Side-chain changes in an antibody Fv modelled against a GatB/YqeY domain protein

The target is a GatB/YqeY domain-containing protein from Bacillota.

Target sequence: LTVLAREVKQHKDHLLECKKAGREDLVNKLQSEIQILSAYLPEQLTEEELVDIIKQVISEVGATSKADMGKVMTAVMPKVKGKTDGPLVNKLVIQLLA

Starting Fv, numbered sequentially along each chain: VH: QVQLQESGAEVMKPGASVKISCKATGYTSTYNFMEWMKQRPGGGLEYIGEINLKKGTTYYNEKFKGKATFTADTSSNTAYMQLSSLTSEDSAVYYCARLTDKGEYWGQGTTLTVSS VL: DIELTQSPATLSVTPGDSVSLSCRASQSIFEILHWYQQKSHEPPRLLIKYADERLSGIPSRFSGSGSGTDFTLSINSVETEDFGMYFCGQDFDGPMTFGGGTKLEIK

Folding the sequences together gives this model.
């Protein structure tokens, strides 16, 4: 699962580059590959669902500042692993602690 | 565009205190932290701590507790760092930064020289 | 505190070479690792955030990879403007920390 999730992420990153370059042929190919690979992953959390989980964790661990990121991430990641992007979790935690 | 303007270079004597300012312009209100960094000759970067400009709360790296003190003036969008009891170990370039998820903005650096 | 160990300390290369810079964390930091370039008398410039997310305006010859404890910055076909210092940094836990840097210099 971790390897497959990483592969999907790499394809999505490449997709963004191809969109910037105007390579519609590569965009279409990558979108198809992403769709196929994503069928083997667990159902993904919506951003709204992820925010709710993060808010609950922030409260549970008593996090109050950006320095508490690790405490929050350590508690959140087991709940969301394979269901979302780690960088998205990090970005949302920063936003919610701000 | 977000810009951070730091106060000018300082030459200080051991035992003195110095206050470095960092004025922010052109940023969104969704990121409230201002980070402070130290870089000594030879290139190593050290995180000093941060201040939440909206809430006024601070976090200090344990290494710098008692050395650095952060304040802010929300009306002028200016953060301050005071360094006390200066020694030669405090000679460095000091940066303020806003390390947002969409990009990072760094001041130009304030060079502090502490010499007898 | 989380230590970041960079290697090698110095890379001497000719423009056009491809290189890899290593950063190793003392504990898992997931993907919360950022890569910076710094030229003399300038503040650091963020190149890669969250291990592999290239920022807007950064040339595609820069790429990042890794997770957990082992991270790599790759520069495909080094250009003359790429020479300078490269740091990794983490803001996962405790105080933010940085690696000691890798100097990329002309051979």
């Amino acid at each position: 699962l971790t390897v497959l999730a990483r592969e999907v992420k790499q394809h999505k990153d490449h997709l963004l580059e191809c969109k910037k370059a105007g390579r519609e042929d590569l965009v279409n190919k990558l979108q198809s590959e992403i769709q196929i690979l994503s069928a083997y992953l667990p159902e993904q959390l919506t951003e709204e669902e992820l925010v709710d989980i993060i808010k609950q964790v922030i409260s549970e661990v008593g996090a109050t500042s950006k320095a508490d990121m690790g405490k929050v991430m350590t508690a959140v990641m087991p709940k969301v692993k394979g269901k979302t992007d780690g960088p998205l979790v990090n970005k949302l935690v920063i936003q919610l602690l701000a | 565009q977000v810009q951070l303007q730091e106060s000018g270079a300082e030459v200080m004597k051991p035992g003195a205190s110095v206050k470095i300012s960092c004025k922010a312009t052109g940023y969104t209100s969704t990121y409230n932290f201002m980070e402070w960094m130290k870089q000594r000759p030879g290139g190593g970067l050290e995180y000093i701590g941060e201040i939440n400009l909206k809430k006024g709360t601070t976090y200090y790296n344990e290494k710098f507790k008692g050395k650095a003190t952060f304040t802010a003036d929300t009306s002028s969008n200016t953060a301050y760092m005071q360094l006390s009891s200066l020694t030669s170990e405090d000679s460095a370039v000091y940066y303020c930064a806003r390390l947002t998820d969409k990009g990072e903005y760094w001041g130009q650096g304030t060079t502090l020289t502490v010499s007898s | 505190d989380i230590e970041l160990t960079q290697s090698p300390a110095t890379l001497s290369v000719t423009p056009g070479d491809s290189v890899s810079l290593s950063c190793r964390a003392s504990q898992s930091i997931f993907e919360i690792l950022h890569w910076y370039q710094q030229k003399s008398h300038e503040p650091p410039r963020l190149l890669i955030k969250y291990a592999d997310e290239r920022l807007s305006g950064i040339p595609s010859r820069f790429s990042g990879s890794g997770s957990g404890t082992d991270f790599t910055l790759s520069i495909n076909s080094v250009e003359t403007e790429d020479f300078g210092m490269y740091f990794c940094g983490q803001d996962f836990d405790g105080p933010m920390t940085f690696g000691g840097g890798t100097k990329l210099e002309i051979k």

All structures and binding outcomes here come from computation, and none has been measured.

The first step is light-chain G94L, in CDR-L3, and it is predicted to be helpful. With glycine here, the model cannot place the antibody on the target with confidence. With leucine it can, and the new side chain lies against K66 in a target loop. Lysine has a long hydrocarbon stem beneath its charge, so leucine plausibly gives it a nonpolar surface to rest on. L94 enters the parent sequence, the best design so far, against which each new step is judged.

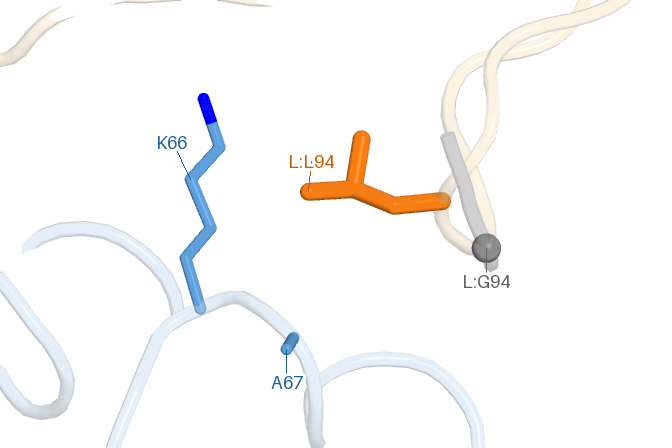
Light-chain G94L beside target K66 and A67, with the old side chain in gray, the new one in orange and target residues in blue. These views use one predicted model apiece and draw its polar contacts as dashes; the text goes by what most predictions agree on, which may be fewer bonds.

Heavy-chain E50R, in CDR-H2, has a strongly negative predicted effect. The glutamate sits against target K66 and forms a salt bridge with it, whereas the arginine variant has no reliable placement. Reversing the charge removes the lysine's partner and would put a bulkier, positive group beside it, which probably accounts for the loss. E50 stays.

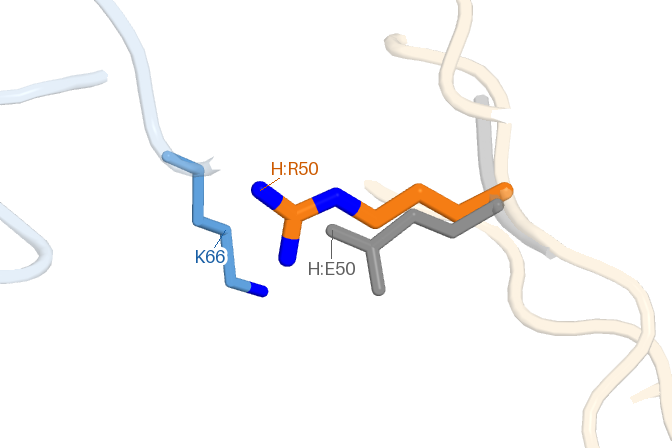
Heavy-chain E50R near target K66, with the variant laid onto the earlier design's pose.

Next comes light-chain I32L, in CDR-L1, which is inferior by the score. Both isomers touch N90 on a target helix. The difference appears nearby, where light-chain Y50 loses its packing with target N90 and K91. Moving the branch point of the side chain may be enough to disturb how its neighbours settle on that helix. Isoleucine is retained.

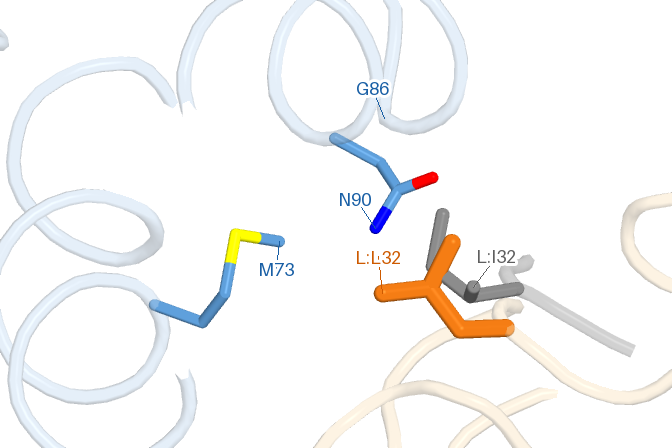
Light-chain I32L with target M73, G86 and N90.

Light-chain F92Y, in CDR-L3, is predicted to be harmful. The phenylalanine rests on M73 of a target helix, a favourable pairing of an aromatic ring with a flexible, sulfur-containing chain. Tyrosine adds only a hydroxyl, yet the model becomes unsure of the whole binding arrangement. The site may accommodate a polar ring tip poorly, though there are no dependable contacts to confirm this. The swap is dropped.

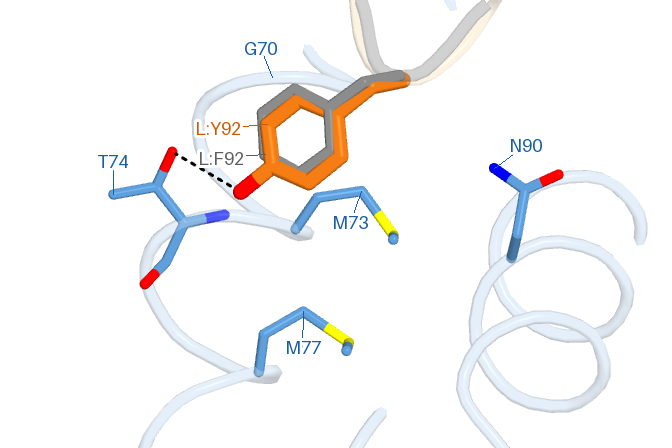
Light-chain F92Y with target G70, M73, T74, M77 and N90.

For light-chain Y50H, in CDR-L2, the predicted effect is negative. Tyrosine spans target P87, N90 and K91 and hydrogen bonds to N90, while histidine keeps only the P87 contact. The smaller, more polar ring seems to cover this stretch of helix less well, and the parent sequence keeps Y50.

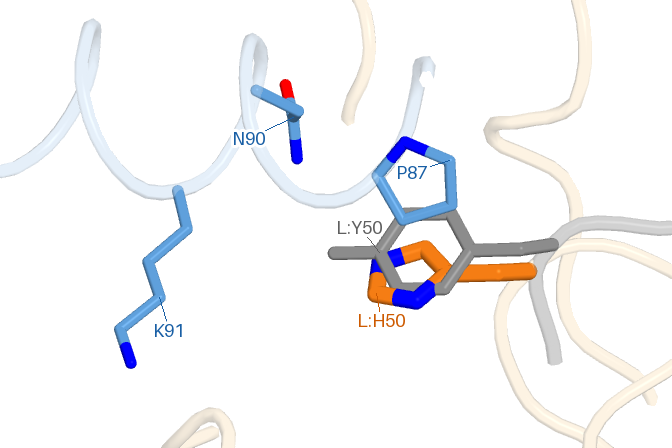
Light-chain Y50H with target P87, N90 and K91.

Light-chain L94P is far inferior by the score. The leucine contact with target K66 gives way to a complex that the model cannot position with any certainty, as was the case with glycine. Proline has a shorter reach than leucine and restricts the backbone, and either property could unsettle CDR-L3. Leucine remains.

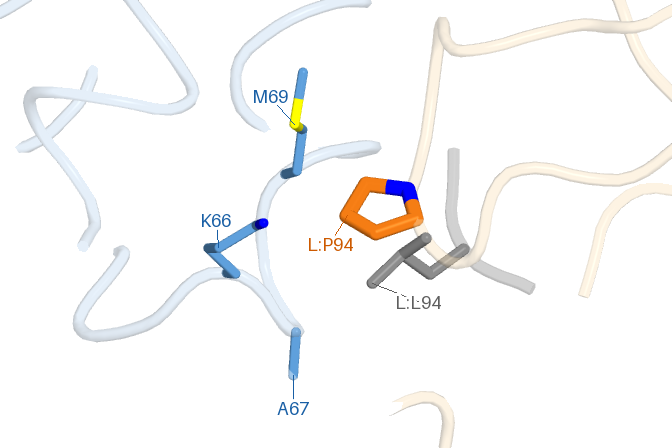
Light-chain L94P with target K66, A67 and M69.

Heavy-chain E35I, in CDR-H1, is predicted to be harmless but brings no clear gain. The glutamate only grazes target K66, and isoleucine makes no consistent contact with the target. The comparison with heavy-chain E50 is useful: both acids lie near the same lysine, but this one forms no salt bridge and appears dispensable. The parent sequence is unchanged.

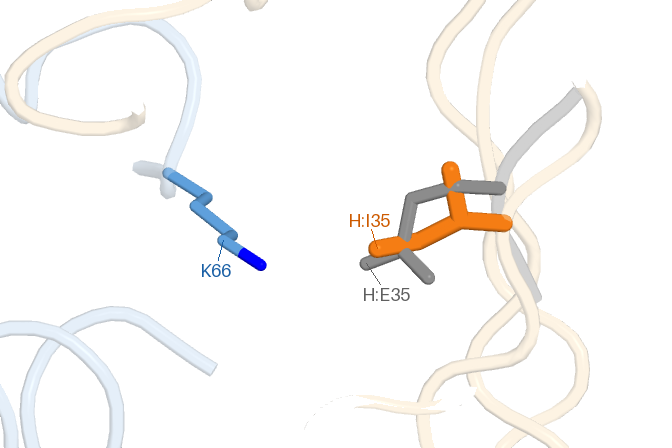
Heavy-chain E35I near target K66.

Light-chain E53R, in CDR-L2, is superior by the score. The glutamate forms a salt bridge with target K9 but also sits close to the like charge of D85, in a target loop. Arginine reverses both relationships, pairing with D85 while lying near K9, and it adds packing against P87. Light-chain Y50 loses its contact with target K91 along the way. The D85 pairing and the extra surface on the proline apparently outweigh these costs, and R53 is carried forward.

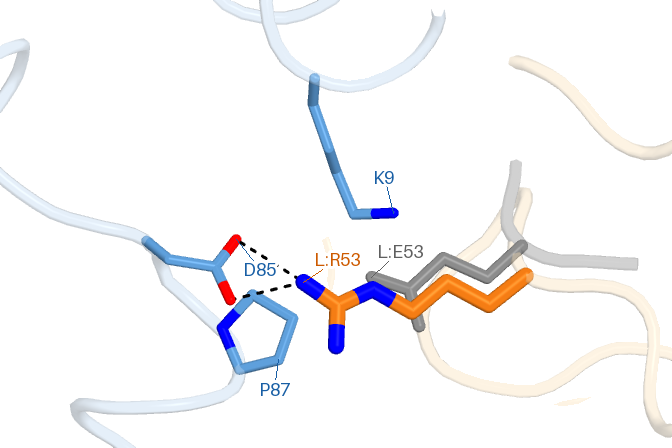
Light-chain E53R with target K9, D85 and P87.

The following step combines light-chain F92D and D93G, and is predicted to be very harmful. Aspartate at 92 still touches target M73, but offers a small charged group where there was a broad nonpolar ring. D93 lies against target G70 and hydrogen bonds to its backbone, whereas glycine only brushes M69 and G70. Elsewhere in the light chain, F30 gains contact with target M73, but E31 loses its hydrogen bond to the G86 backbone and its contact with P87, and Y50 loses N90. The disturbance thus reaches both target helices. Its cost cannot be divided between the swaps, and neither is kept.

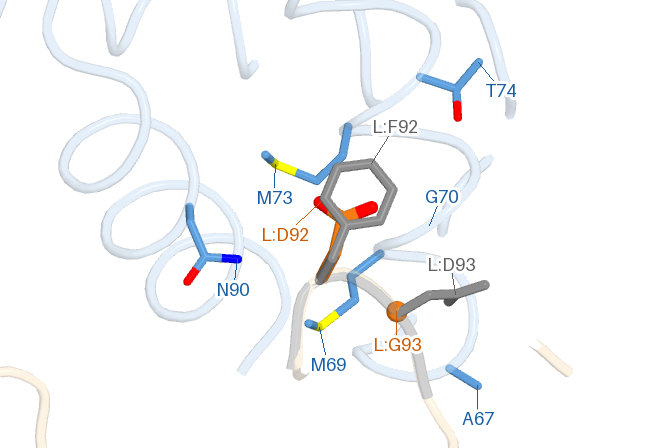
Light-chain F92D and D93G with target A67, M69, G70, M73, T74 and N90.

Light-chain M96Y, in CDR-L3, has a positive predicted effect. Methionine has no persistent contact with the target, while tyrosine hydrogen bonds to K66 and lies against M69. Light-chain L94 now reaches M69 as well. Tyrosine seems well suited to this mixed site, with a hydroxyl for the lysine and a ring for the methionine. Y96 joins the parent sequence.

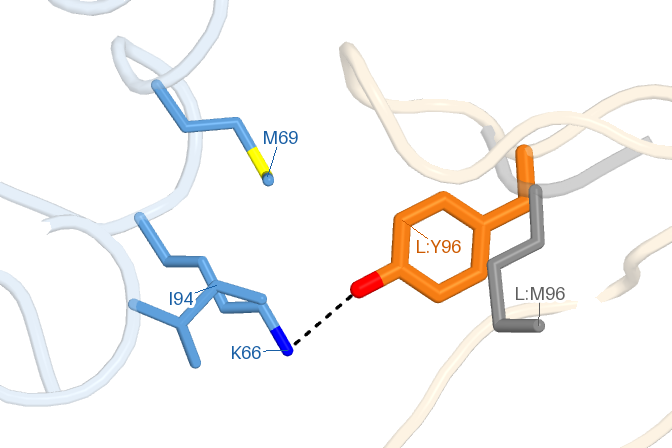
Light-chain M96Y with target K66, M69 and I94.

Light-chain R53Q together with F92Y is much inferior by the score. Glutamine gives up the salt bridge to target D85 and is left only skimming D85 and P87, although the like-charge encounter with K9 also disappears. This time Y92 has a defined position, keeping the contact with target M73 and hydrogen bonding to T74, including its backbone. Those added bonds do not rescue the design. F92Y was unfavourable alone and the lost salt bridge may add to the cost, but this step does not separate the two. Both are discarded.

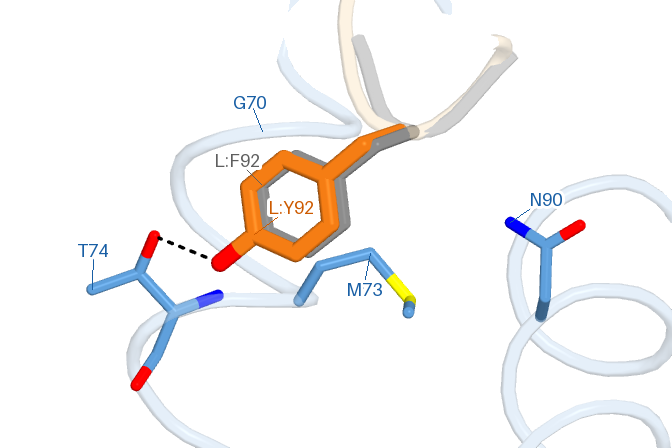
Light-chain F92Y with target G70, M73, T74 and N90.

With light-chain Y50K, the predicted effect is strongly negative. In the current parent sequence, tyrosine rests only on target P87. Lysine keeps that contact, reaches N90 and hydrogen bonds to it, so the contacts alone do not explain the result. Considering histidine too, the position may need a large aromatic face against the proline, and a positive charge near target K91 could be a further penalty. Y50 stays.

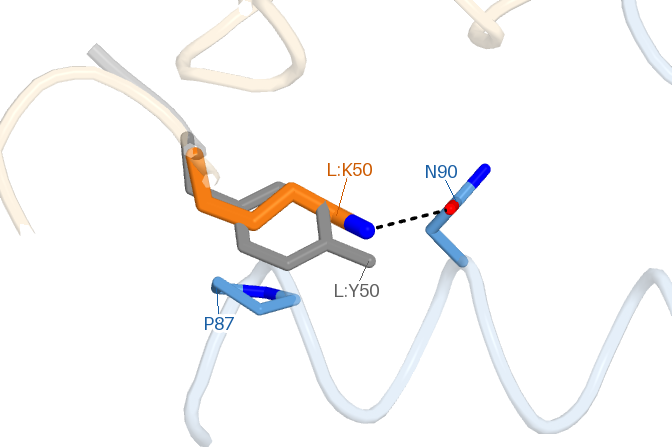
Light-chain Y50K with target P87 and N90.

Pairing light-chain I32M with R53Q is predicted to be roughly neutral. Isoleucine now touches target M73 and N90, and the longer methionine keeps both while extending to M77 and G86. Glutamine again loses the D85 salt bridge, making only glancing contact with K9 and P87. Wider packing at 32 may offset a loss at 53, or both swaps may matter little; neither is tested alone. The pair is not adopted.

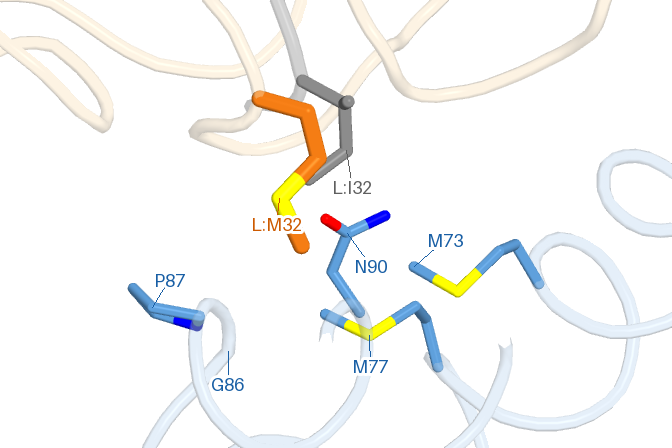
Light-chain I32M with target M73, M77, G86, P87 and N90.

Light-chain F30W with D91G is superior by the score. In CDR-L1, phenylalanine touches only target M77, while the larger tryptophan covers M77, P78 and K81, where the helix gives way to a loop. In CDR-L3, residue 91 hydrogen bonds to target N90 through its own backbone, so glycine preserves the bond while shedding a charged side chain. The broader ring is the more visible change, but removing the aspartate may contribute too. Both swaps enter the parent sequence.

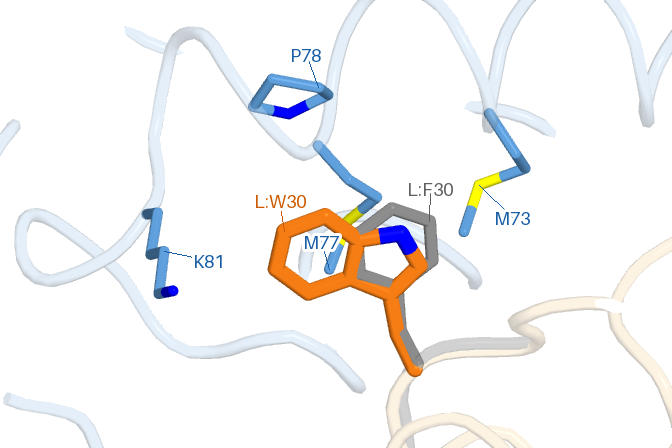
Light-chain F30W with target M73, M77, P78 and K81.

Light-chain L94P, tried again in this new background, is predicted to be harmful. Proline now touches target K66 and M69, just as leucine does, but contacts around it fall away. Heavy-chain F33 loses target K66, light-chain I32 loses M73, and light-chain Y96 loses M69. The penalty is smaller than before, perhaps because the intervening swaps help hold the complex together, and its spread suggests that proline alters how the loop seats. L94 is retained.

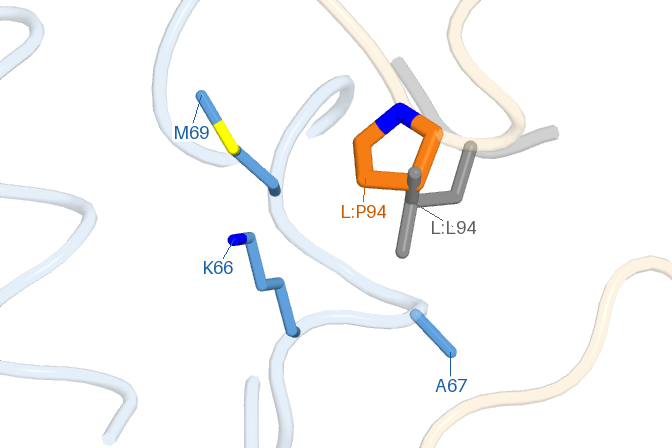
Light-chain L94P with target K66, A67 and M69.

The best design overall carries light-chain F30W, E53R, D91G, G94L and M96Y, with the heavy chain unchanged. It is far superior to the start by the score, and its interface is predicted with confidence.

Final Fv: VH: QVQLQESGAEVMKPGASVKISCKATGYTSTYNFMEWMKQRPGGGLEYIGEINLKKGTTYYNEKFKGKATFTADTSSNTAYMQLSSLTSEDSAVYYCARLTDKGEYWGQGTTLTVSS VL: DIELTQSPATLSVTPGDSVSLSCRASQSIWEILHWYQQKSHEPPRLLIKYADRRLSGIPSRFSGSGSGTDFTLSINSVETEDFGMYFCGQGFDLPYTFGGGTKLEIK

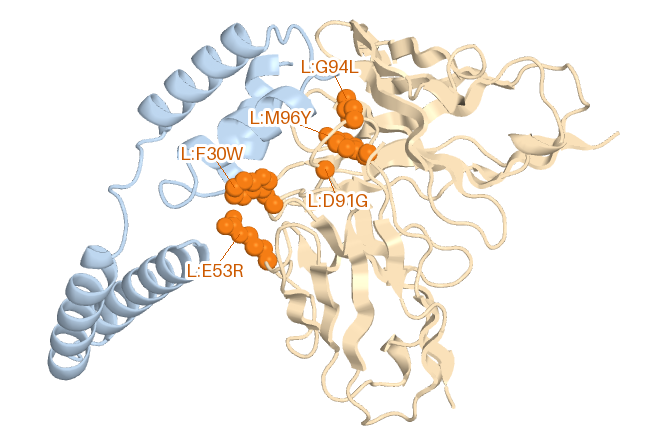
The whole final complex, with the target in pale blue, the binder in pale orange and side chains that differ from the start as orange spheres.

The predictions favor a binder that surrounds target K66 with complementary groups: an acid at heavy-chain 50, a tyrosine hydroxyl at light-chain 96, and nonpolar surface from light-chain L94 and heavy-chain F33. Along the helix bearing M69, M73 and M77, they favor hydrophobic and aromatic side chains, with light-chain L94 and Y96 on M69, F92 and I32 on M73, and W30 extending from M77 to K81. Light-chain D93 adds a hydrogen bond to the G70 backbone.

Around target P87 and N90, the preferred light-chain arrangement is tyrosine at 50, arginine at 53 to pair with D85, and a backbone hydrogen bond from 91, for which glycine suffices. The model also shows salt bridges from heavy-chain D101 to target K91 and from light-chain D52 to R6, plus contacts from heavy-chain K55 to A98 and Y59 to A67, though none of these positions is tested.

The predictions argue against a positive charge at heavy-chain 50 and, in the light chain, against glycine or proline at 94, leucine at 32, histidine or lysine at 50, tyrosine at 92, and replacing F92 and D93 together. They favor well-fitted nonpolar packing and matched charges, and an extra hydrogen bond is no guarantee of better predicted binding.